A lysine at the end of a helix, with an arginine one turn away and aromatic side chains nearby, marked this site on the DUF1549 domain-containing protein from Bythopirellula. All structures and effects described here came from comparing computed models, not from measurement.

Target sequence: MVALLCFCILPTNGQQSIGPDTQQGRQLSLKQQLTLGLKAVTPSDKEFIDLVVLRVEQGKLPRSLVDSTFLWARQRADAKSYSRSLRPMVYFKPGLIARTKKLHIEL

Starting nanobody (VHH) sequence: QVQLQESGGGLVQAGGSLRLSCAASGSNASLEVMGWYRQAPGKQRELVAVIYETYPSYADSVKGRFTISRDNAKNTVYLQMDSLRPEDTAVYYCNADPADQPFKEYWGQGTQVTVSS

Computed backbone of the complex, before any changes:
Amino acid sequence: MVALLCFCILPTNGQQSIGPDTQQGRQLSLKQQLTLGLKAVTPSDKEFIDLVVLRVEQGKLPRSLVDSTFLWARQRADAKSYSRSLRPMVYFKPGLIARTKKLHIEL
Amino acid sequence: QVQLQESGGGLVQAGGSLRLSCAASGSNASLEVMGWYRQAPGKQRELVAVIYETYPSYADSVKGRFTISRDNAKNTVYLQMDSLRPEDTAVYYCNADPADQPFKEYWGQGTQVTVSS
């Protein structure tokens, strides 16, 4: 019975081992994720991504809406692999604009 | 089950204009994205423009010269092509993606656009 108290004290680092690897060492920032995953190469693309990141950081644009639109845009671009010049950014921008308009979210 | 029919292609001099149309018929499924691709001889098919509802996106090579628009009531997409150049010469294909099937797409048979110098 005393051994139960000793086991309760020993596991102190479960949070470090349970979560994903630490955010600092392995996760890309939202800006990096969007830039790389959408193949954003033009200044206009990068300006739109900067706006999206700002609106998420301000709490005005739900991260979940950005993520679902990002995944959808990549899925559409992957389905069109015969067009090697096609970048997922061409779907992401109009898709996010339309979806935020439907939800009355200002970009 | 959806059929796309293009019209409006032809021969035009450089600096001229053409308007392409593509009407969708068949299934009543919602077409989420419509657009235009082109293929020049010996080249890979490339994106020209897409439109999601009323929000367009363009390839860099046509931005400012081409305008995509859509009439959702008619299930019809348009491509207004202005300031045409010989390098715009290609077969232009209409494309549509349904809302409910993420890997499904429909193609038209293509319409030839030829820009003479």
């Amino acid at each position: 019975m005393v051994a139960l108290l000793c086991f309760c004290i020993l596991p102190t680092n479960g949070q470090q081992s349970i979560g994903p690897d630490t955010q600092q060492g392995r996760q890309l920032s939202l800006k990096q994720q969007l830039t790389l995953g959408l193949k954003a190469v033009t200044p206009s693309d990068k300006e739109f991504i900067d706006l999206v990141v700002l609106r998420v950081e301000q709490g005005k644009l739900p991260r979940s809406l950005v993520d679902s639109t990002f995944l959808w845009a990549r899925q559409r671009a992957d389905a069109k692999s015969y067009s090697r010049s096609l970048r997922p950014m061409v779907y992401f921008k109009p898709g996010l604009i339309a979806r935020t308009k439907k939800l009355h979210i200002e970009l | 089950q959806v059929q796309l029919q293009e019209s409006g292609g032809g021969l035009v001099q450089a600096g001229g204009s053409l308007r392409l149309s593509c009407a969708a018929s068949g299934s009543n499924a919602s077409l989420e994205v419509m657009g235009w691709y082109r293929q020049a001889p010996g080249k890979q098919r490339e994106l020209v423009a897409v439109i999601y509802e009323t929000y367009p996106s363009y390839a860099d090579s046509v931005k400012g010269r081409f305008t995509i628009s859509r009439d959702n009531a008619k299930n019809t997409v348009y491509l207004q092509m202005d300031s045409l150049r010989p390098e715009d010469t290609a077969v232009y294909y209409c494309n549509a993606d349904p809302a409910d099937q993420p890997f499904k797409e429909y193609w038209g048979q293509g319409t030839q656009v030829t820009v003479s110098s």

That lysine, target K80, was surrounded by binder Y37, N95, D97 and E105. Numbering is sequential along each chain and follows no antibody scheme. Below, mutated residues belong to the binder and their contact partners to the target. Each mutant was made from and compared with the working design, the best sequence up to that point.

E32Y/S57I altered a CDR1 glutamate that hydrogen-bonded to W72 and paired with R76, and a CDR2 serine that lay against V90 and P94, hydrogen-bonding to the V90 backbone. The pair was predicted to weaken binding greatly, and no reliable pose emerged. Losing either the charge or the serine hydroxyl could have been responsible.

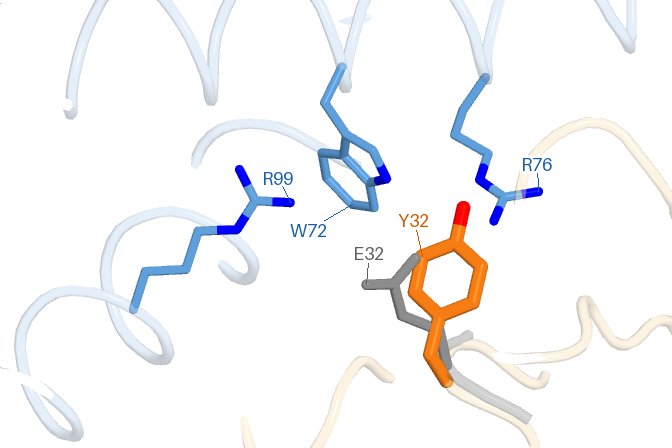
E32Y overlaid on the earlier pose near target W72, R76 and R99, with the old side chain gray, the new one orange and target residues blue. In every panel, a dashed line is a polar contact in that particular model; the text goes by what most predictions agree on, which may be fewer bonds.

Y52R/P98I replaced a CDR2 tyrosine resting on W72, P94, G95 and A98, and a CDR3 proline whose backbone hydrogen-bonded to R76. The mutant underperformed badly in silico and could not be placed with confidence. Arginine may have suited this largely nonpolar patch poorly, or removing proline may have loosened CDR3.

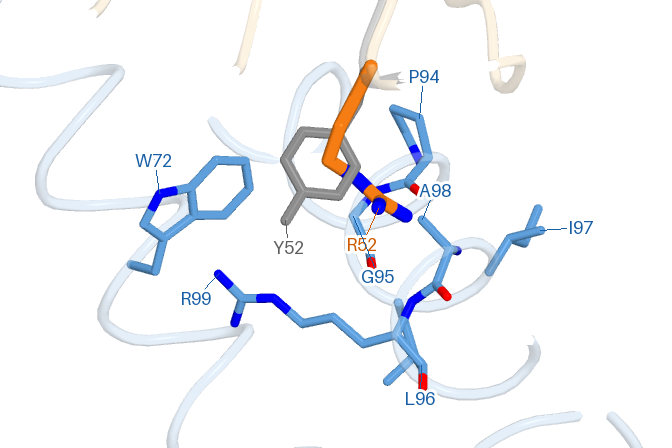
Y52R overlaid on the earlier pose, with target W72 and P94 through R99.

In E53Q/Y55F/P102N, the original glutamate had formed a salt bridge with K102, the tyrosine had covered P94, I97 and A98, and the proline had contacted Q75 and R76. The modelled interface deteriorated sharply, leaving no dependable pose. Neutralizing the glutamate was one plausible cause, but the three effects could not be separated.

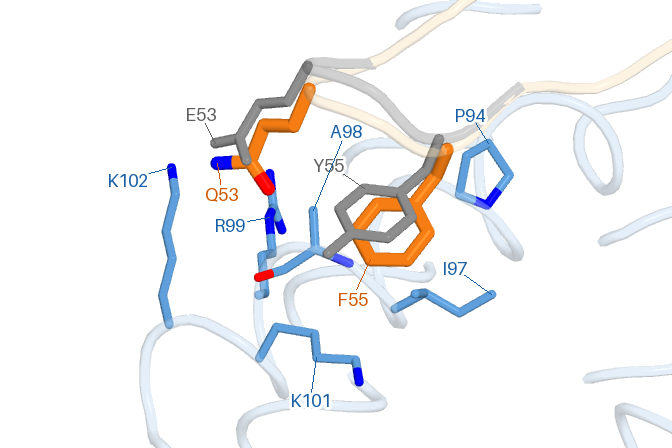
Y55F and E53Q overlaid on the earlier pose beside target P94, I97, A98 and K102.

V33L/Y52G changed both a CDR1 valine touching W72 and Y91 and the tyrosine spanning W72 and P94. This mutant was expected to be a much weaker binder. Its placement was uncertain, perhaps because glycine offered no side chain for packing and made CDR2 more flexible.

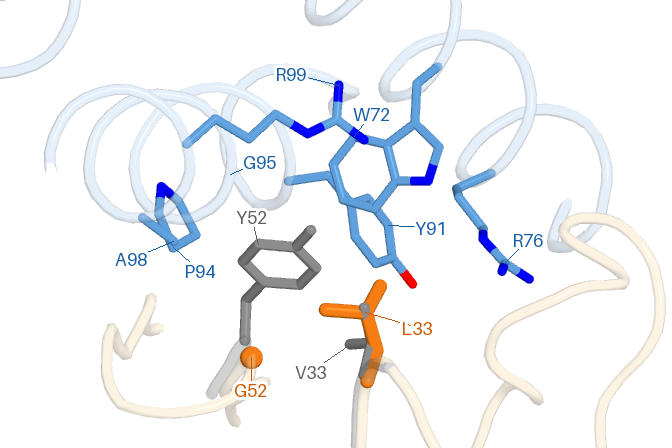
V33L/Y52G overlaid on the earlier pose among target W72, Y91, P94 and A98.

D97N exchanged the CDR3 aspartate that bridged R76 and K80 for its neutral amide. It was predicted to weaken binding. The nanobody adopted a different pose, with N97 hydrogen-bonded to K102, suggesting that the negative charge had helped anchor the original orientation.

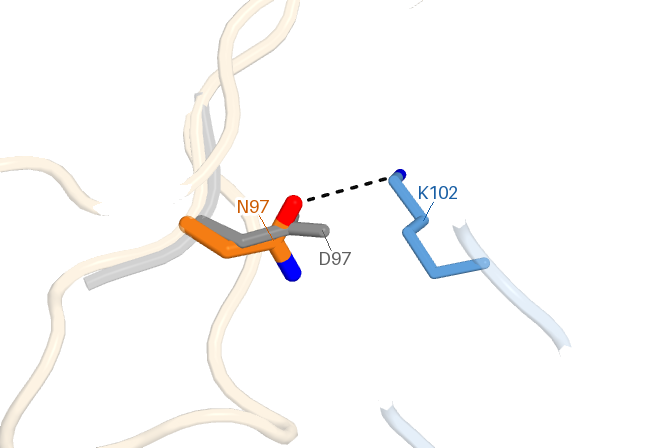
D97N near target K102, with the old binder overlaid on the new pose.

E53R reversed the charge of the CDR2 residue paired with K102. The mutant fell far short of the working design in silico and yielded no trustworthy pose. An attraction to the lysine had probably become a repulsion.

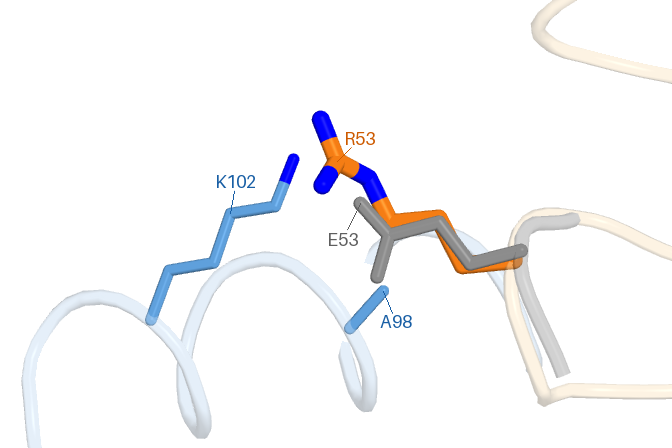
E53R overlaid on the earlier pose next to target A98 and K102.

P56M/D97W replaced a proline that only grazed P94 and the aspartate held by R76 and K80. The modelled interface deteriorated. In an altered pose, W97 leaned on K102 and M56 found no consistent partner. As with D97N, loss of the acid may have released CDR3 from the basic pair.

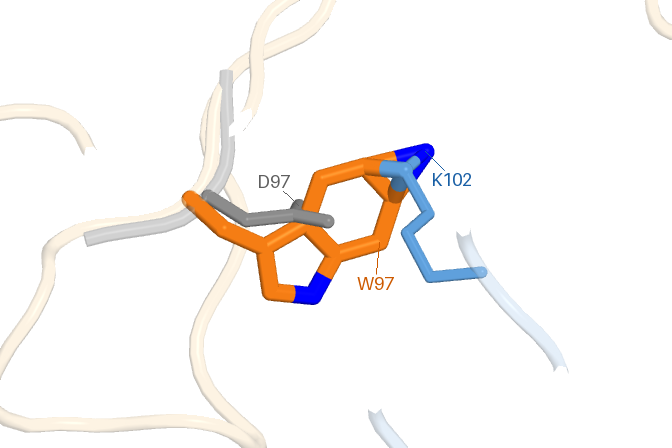
D97W beside target K102, with the old binder overlaid on the new pose.

E53D/D97V shortened the acid facing K102 and put a branched hydrocarbon opposite R76 and K80. Predicted binding weakened severely, and the complex could not be modelled reliably. Valine could form neither salt bridge, which was a likely cause, although the shorter reach of D53 may have contributed.

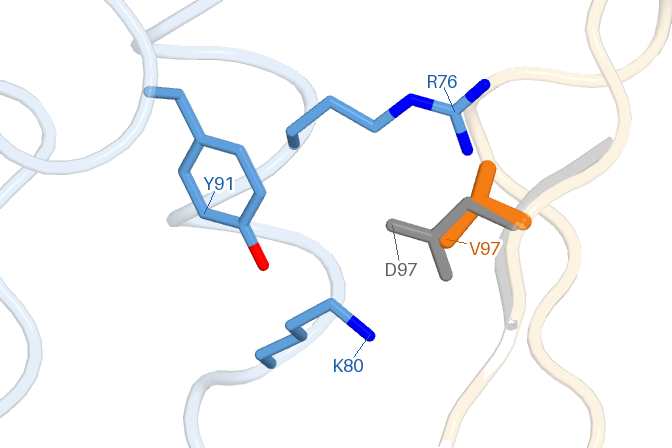
D97V overlaid on the earlier pose among target R76, K80 and Y91.

Y55D substituted a small acid for the CDR2 ring lying across P94, I97 and A98. It was expected to give a far weaker binder. No convincing pose was found, presumably because aspartate could not cover this nonpolar helix face and would be costly to bury there.

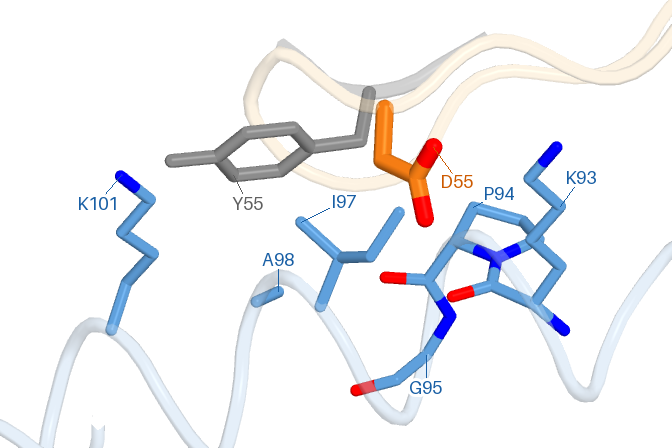
Y55D overlaid on the earlier pose, facing target P94, I97, A98 and K101.

D97E lengthened the acid between R76 and K80 by one methylene. It was predicted to strengthen binding and entered the working design. E97 kept both salt bridges and added packing and a hydrogen bond with Y91. Elsewhere, binder Y37 gained a hydrogen bond to K80 and contact with Y82, while binder D60 paired with R87. Extra reach with the same charge apparently helped in this background.

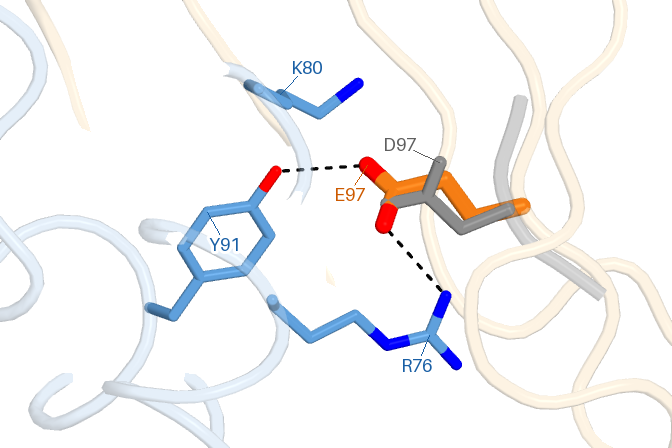
D97E with target R76, K80 and Y91.

S57T added a methyl group to the serine that touched V90 and P94 and hydrogen-bonded to the V90 backbone. The mutant underperformed in silico. Threonine kept the V90 interactions but lost P94. The new Y82 and R87 contacts also disappeared, although binder E32 regained packing against W72. The branched side chain may have fitted poorly so close to the target backbone.

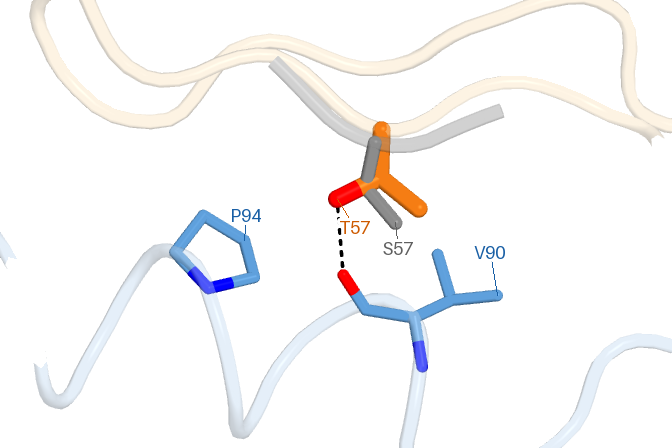
S57T beside target V90 and P94.

A29F/V33L/E105S changed an alanine with no regular partner, the valine against W72 and Y91, and a CDR3 glutamate that engaged K80 and Y82. The modelled interface deteriorated markedly. The pose changed, bringing L33 onto target L103, while neither F29 nor S105 held a stable contact. Loss of a salt bridge to K80 was a reasonable explanation, though it was not tested alone.

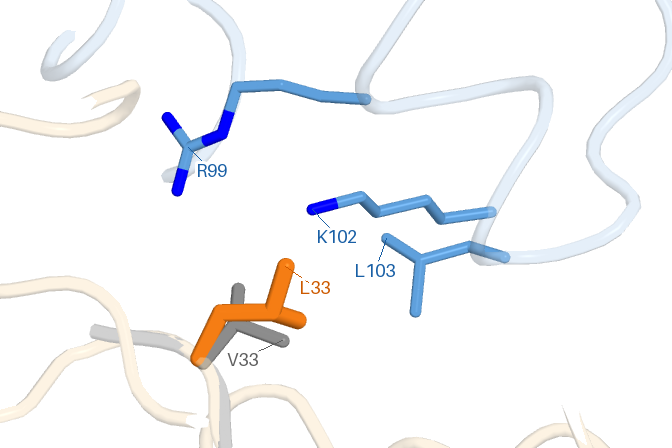
V33L near target R99, K102 and L103, with the old binder overlaid on the new pose.

Y52F/S57A removed two hydroxyls, from the ring on W72, P94, G95 and A98 and from the serine bonded to the V90 backbone. The result was expected to be a weaker binder. Both new residues preserved the packing, but the hydrogen bond vanished, making S57A the likelier cause.

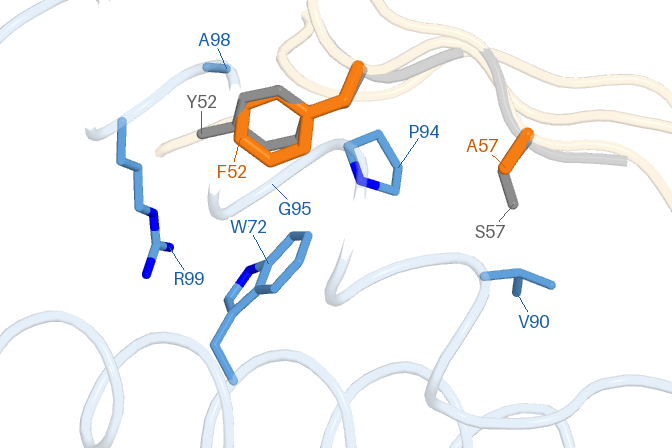
Y52F/S57A with target W72, V90, P94, G95 and A98.

V33L/Y52A/A99E enlarged the valine on W72 and Y91, trimmed the tyrosine between W72 and the P94 helix, and acidified a CDR3 alanine that only brushed R76. The mutant outperformed the working design in silico, and all three mutations were kept. L33 retained both aromatic partners, A52 touched only P94, and E99 formed a salt bridge with K102. Binder E32 switched from R76 to target R99 and again lay against W72. Binder Q44 reached Y82, while Y37 lost its K80 hydrogen bond and L86 contact. The added charge pair may have helped, and leucine may have used space freed by the tyrosine, but no single mutation could be credited.

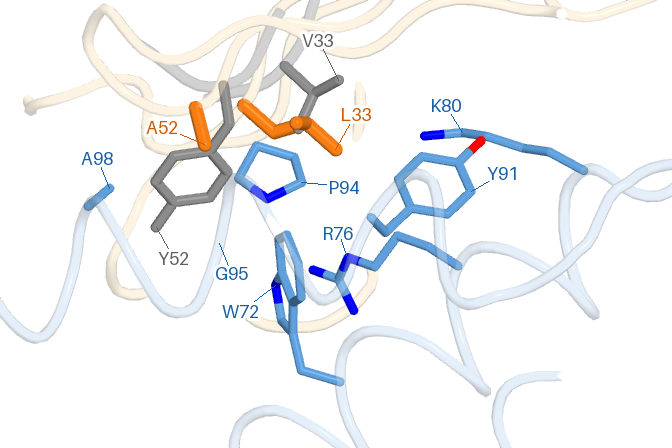
Y52A and V33L among target W72, Y91, P94, G95 and A98.

Y55W/F103W enlarged two aromatics, the tyrosine now covering P94, I97, A98 and K101 and a CDR3 phenylalanine against Q75. It was predicted to weaken binding substantially. W55 lost A98, W103 made no lasting contact, and binder E32 no longer packed against W72. The indole may have been too bulky at one or both positions.

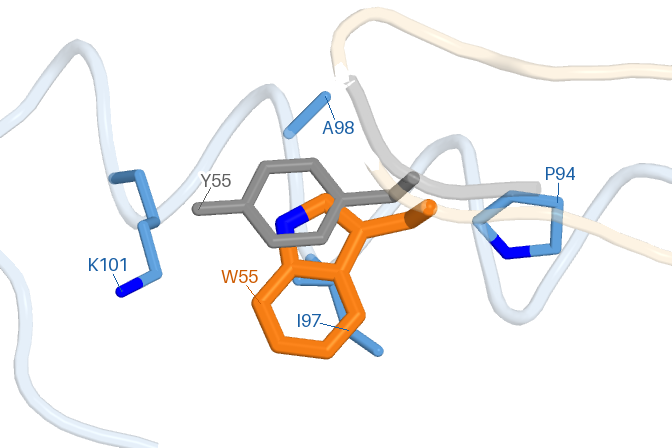
Y55W against target P94, I97, A98 and K101.

E97D/P102A restored aspartate in place of the glutamate bridging R76 and K80, and replaced a proline that by then had no consistent partner. The modelled interface improved, and both mutations were retained. D97 kept both salt bridges. A102 made no stable contact, but neighboring F103 spread onto R76, A79 and K80. Removing proline may have let CDR3 settle closer, where a shorter acid sufficed, although the two contributions were not separated.

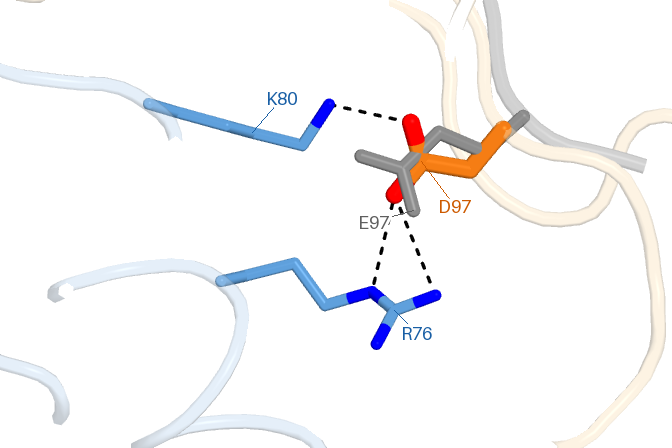
E97D with target R76 and K80.

This mutant was the best design overall. It differed from the start by V33L/Y52A/A99E/P102A, far outperformed it in silico, and had a confidently predicted interface.

Final sequence: QVQLQESGGGLVQAGGSLRLSCAASGSNASLELMGWYRQAPGKQRELVAVIAETYPSYADSVKGRFTISRDNAKNTVYLQMDSLRPEDTAVYYCNADPEDQAFKEYWGQGTQVTVSS

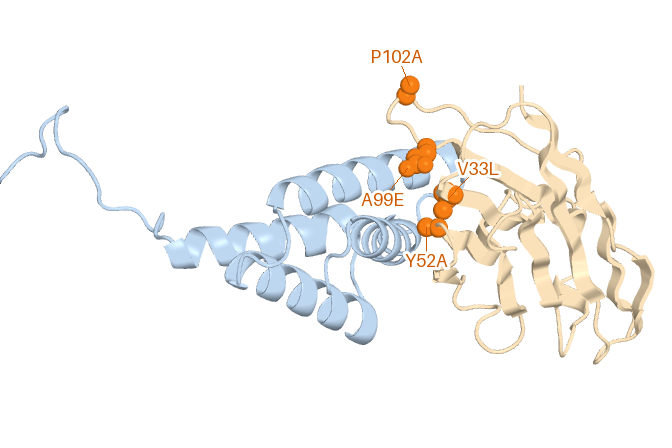
The final complex, with the target pale blue, the binder pale orange and side chains differing from the start as orange spheres.

Overall, the predictions favored a binder that met the target's basic residues with acids. Binder position 97 called for a carboxylate between R76 and K80, with the preferred length apparently depending on its surroundings. Binder E105, N95 and Y37 also engaged K80, while E53 and E99 faced K102 and E32 paired with target R99.

Around these charges, the models favored well-fitted packing: an aliphatic residue at binder position 33 against W72 and Y91, tyrosine at 55 along the P94 helix, and phenylalanine at 103 across Q75, R76, A79 and K80. Position 57 did best as serine, small and able to hydrogen-bond to the V90 backbone, and alanine sufficed at 52 alongside L33 and E99. Single mutants argued against neutralizing 97, a positive charge at 53, aspartate at 55 and branching at 57. Combined mutants cautioned, less directly, against glycine or arginine at 52, tryptophan at 55 or 103, and removing the acids at 32 or 105.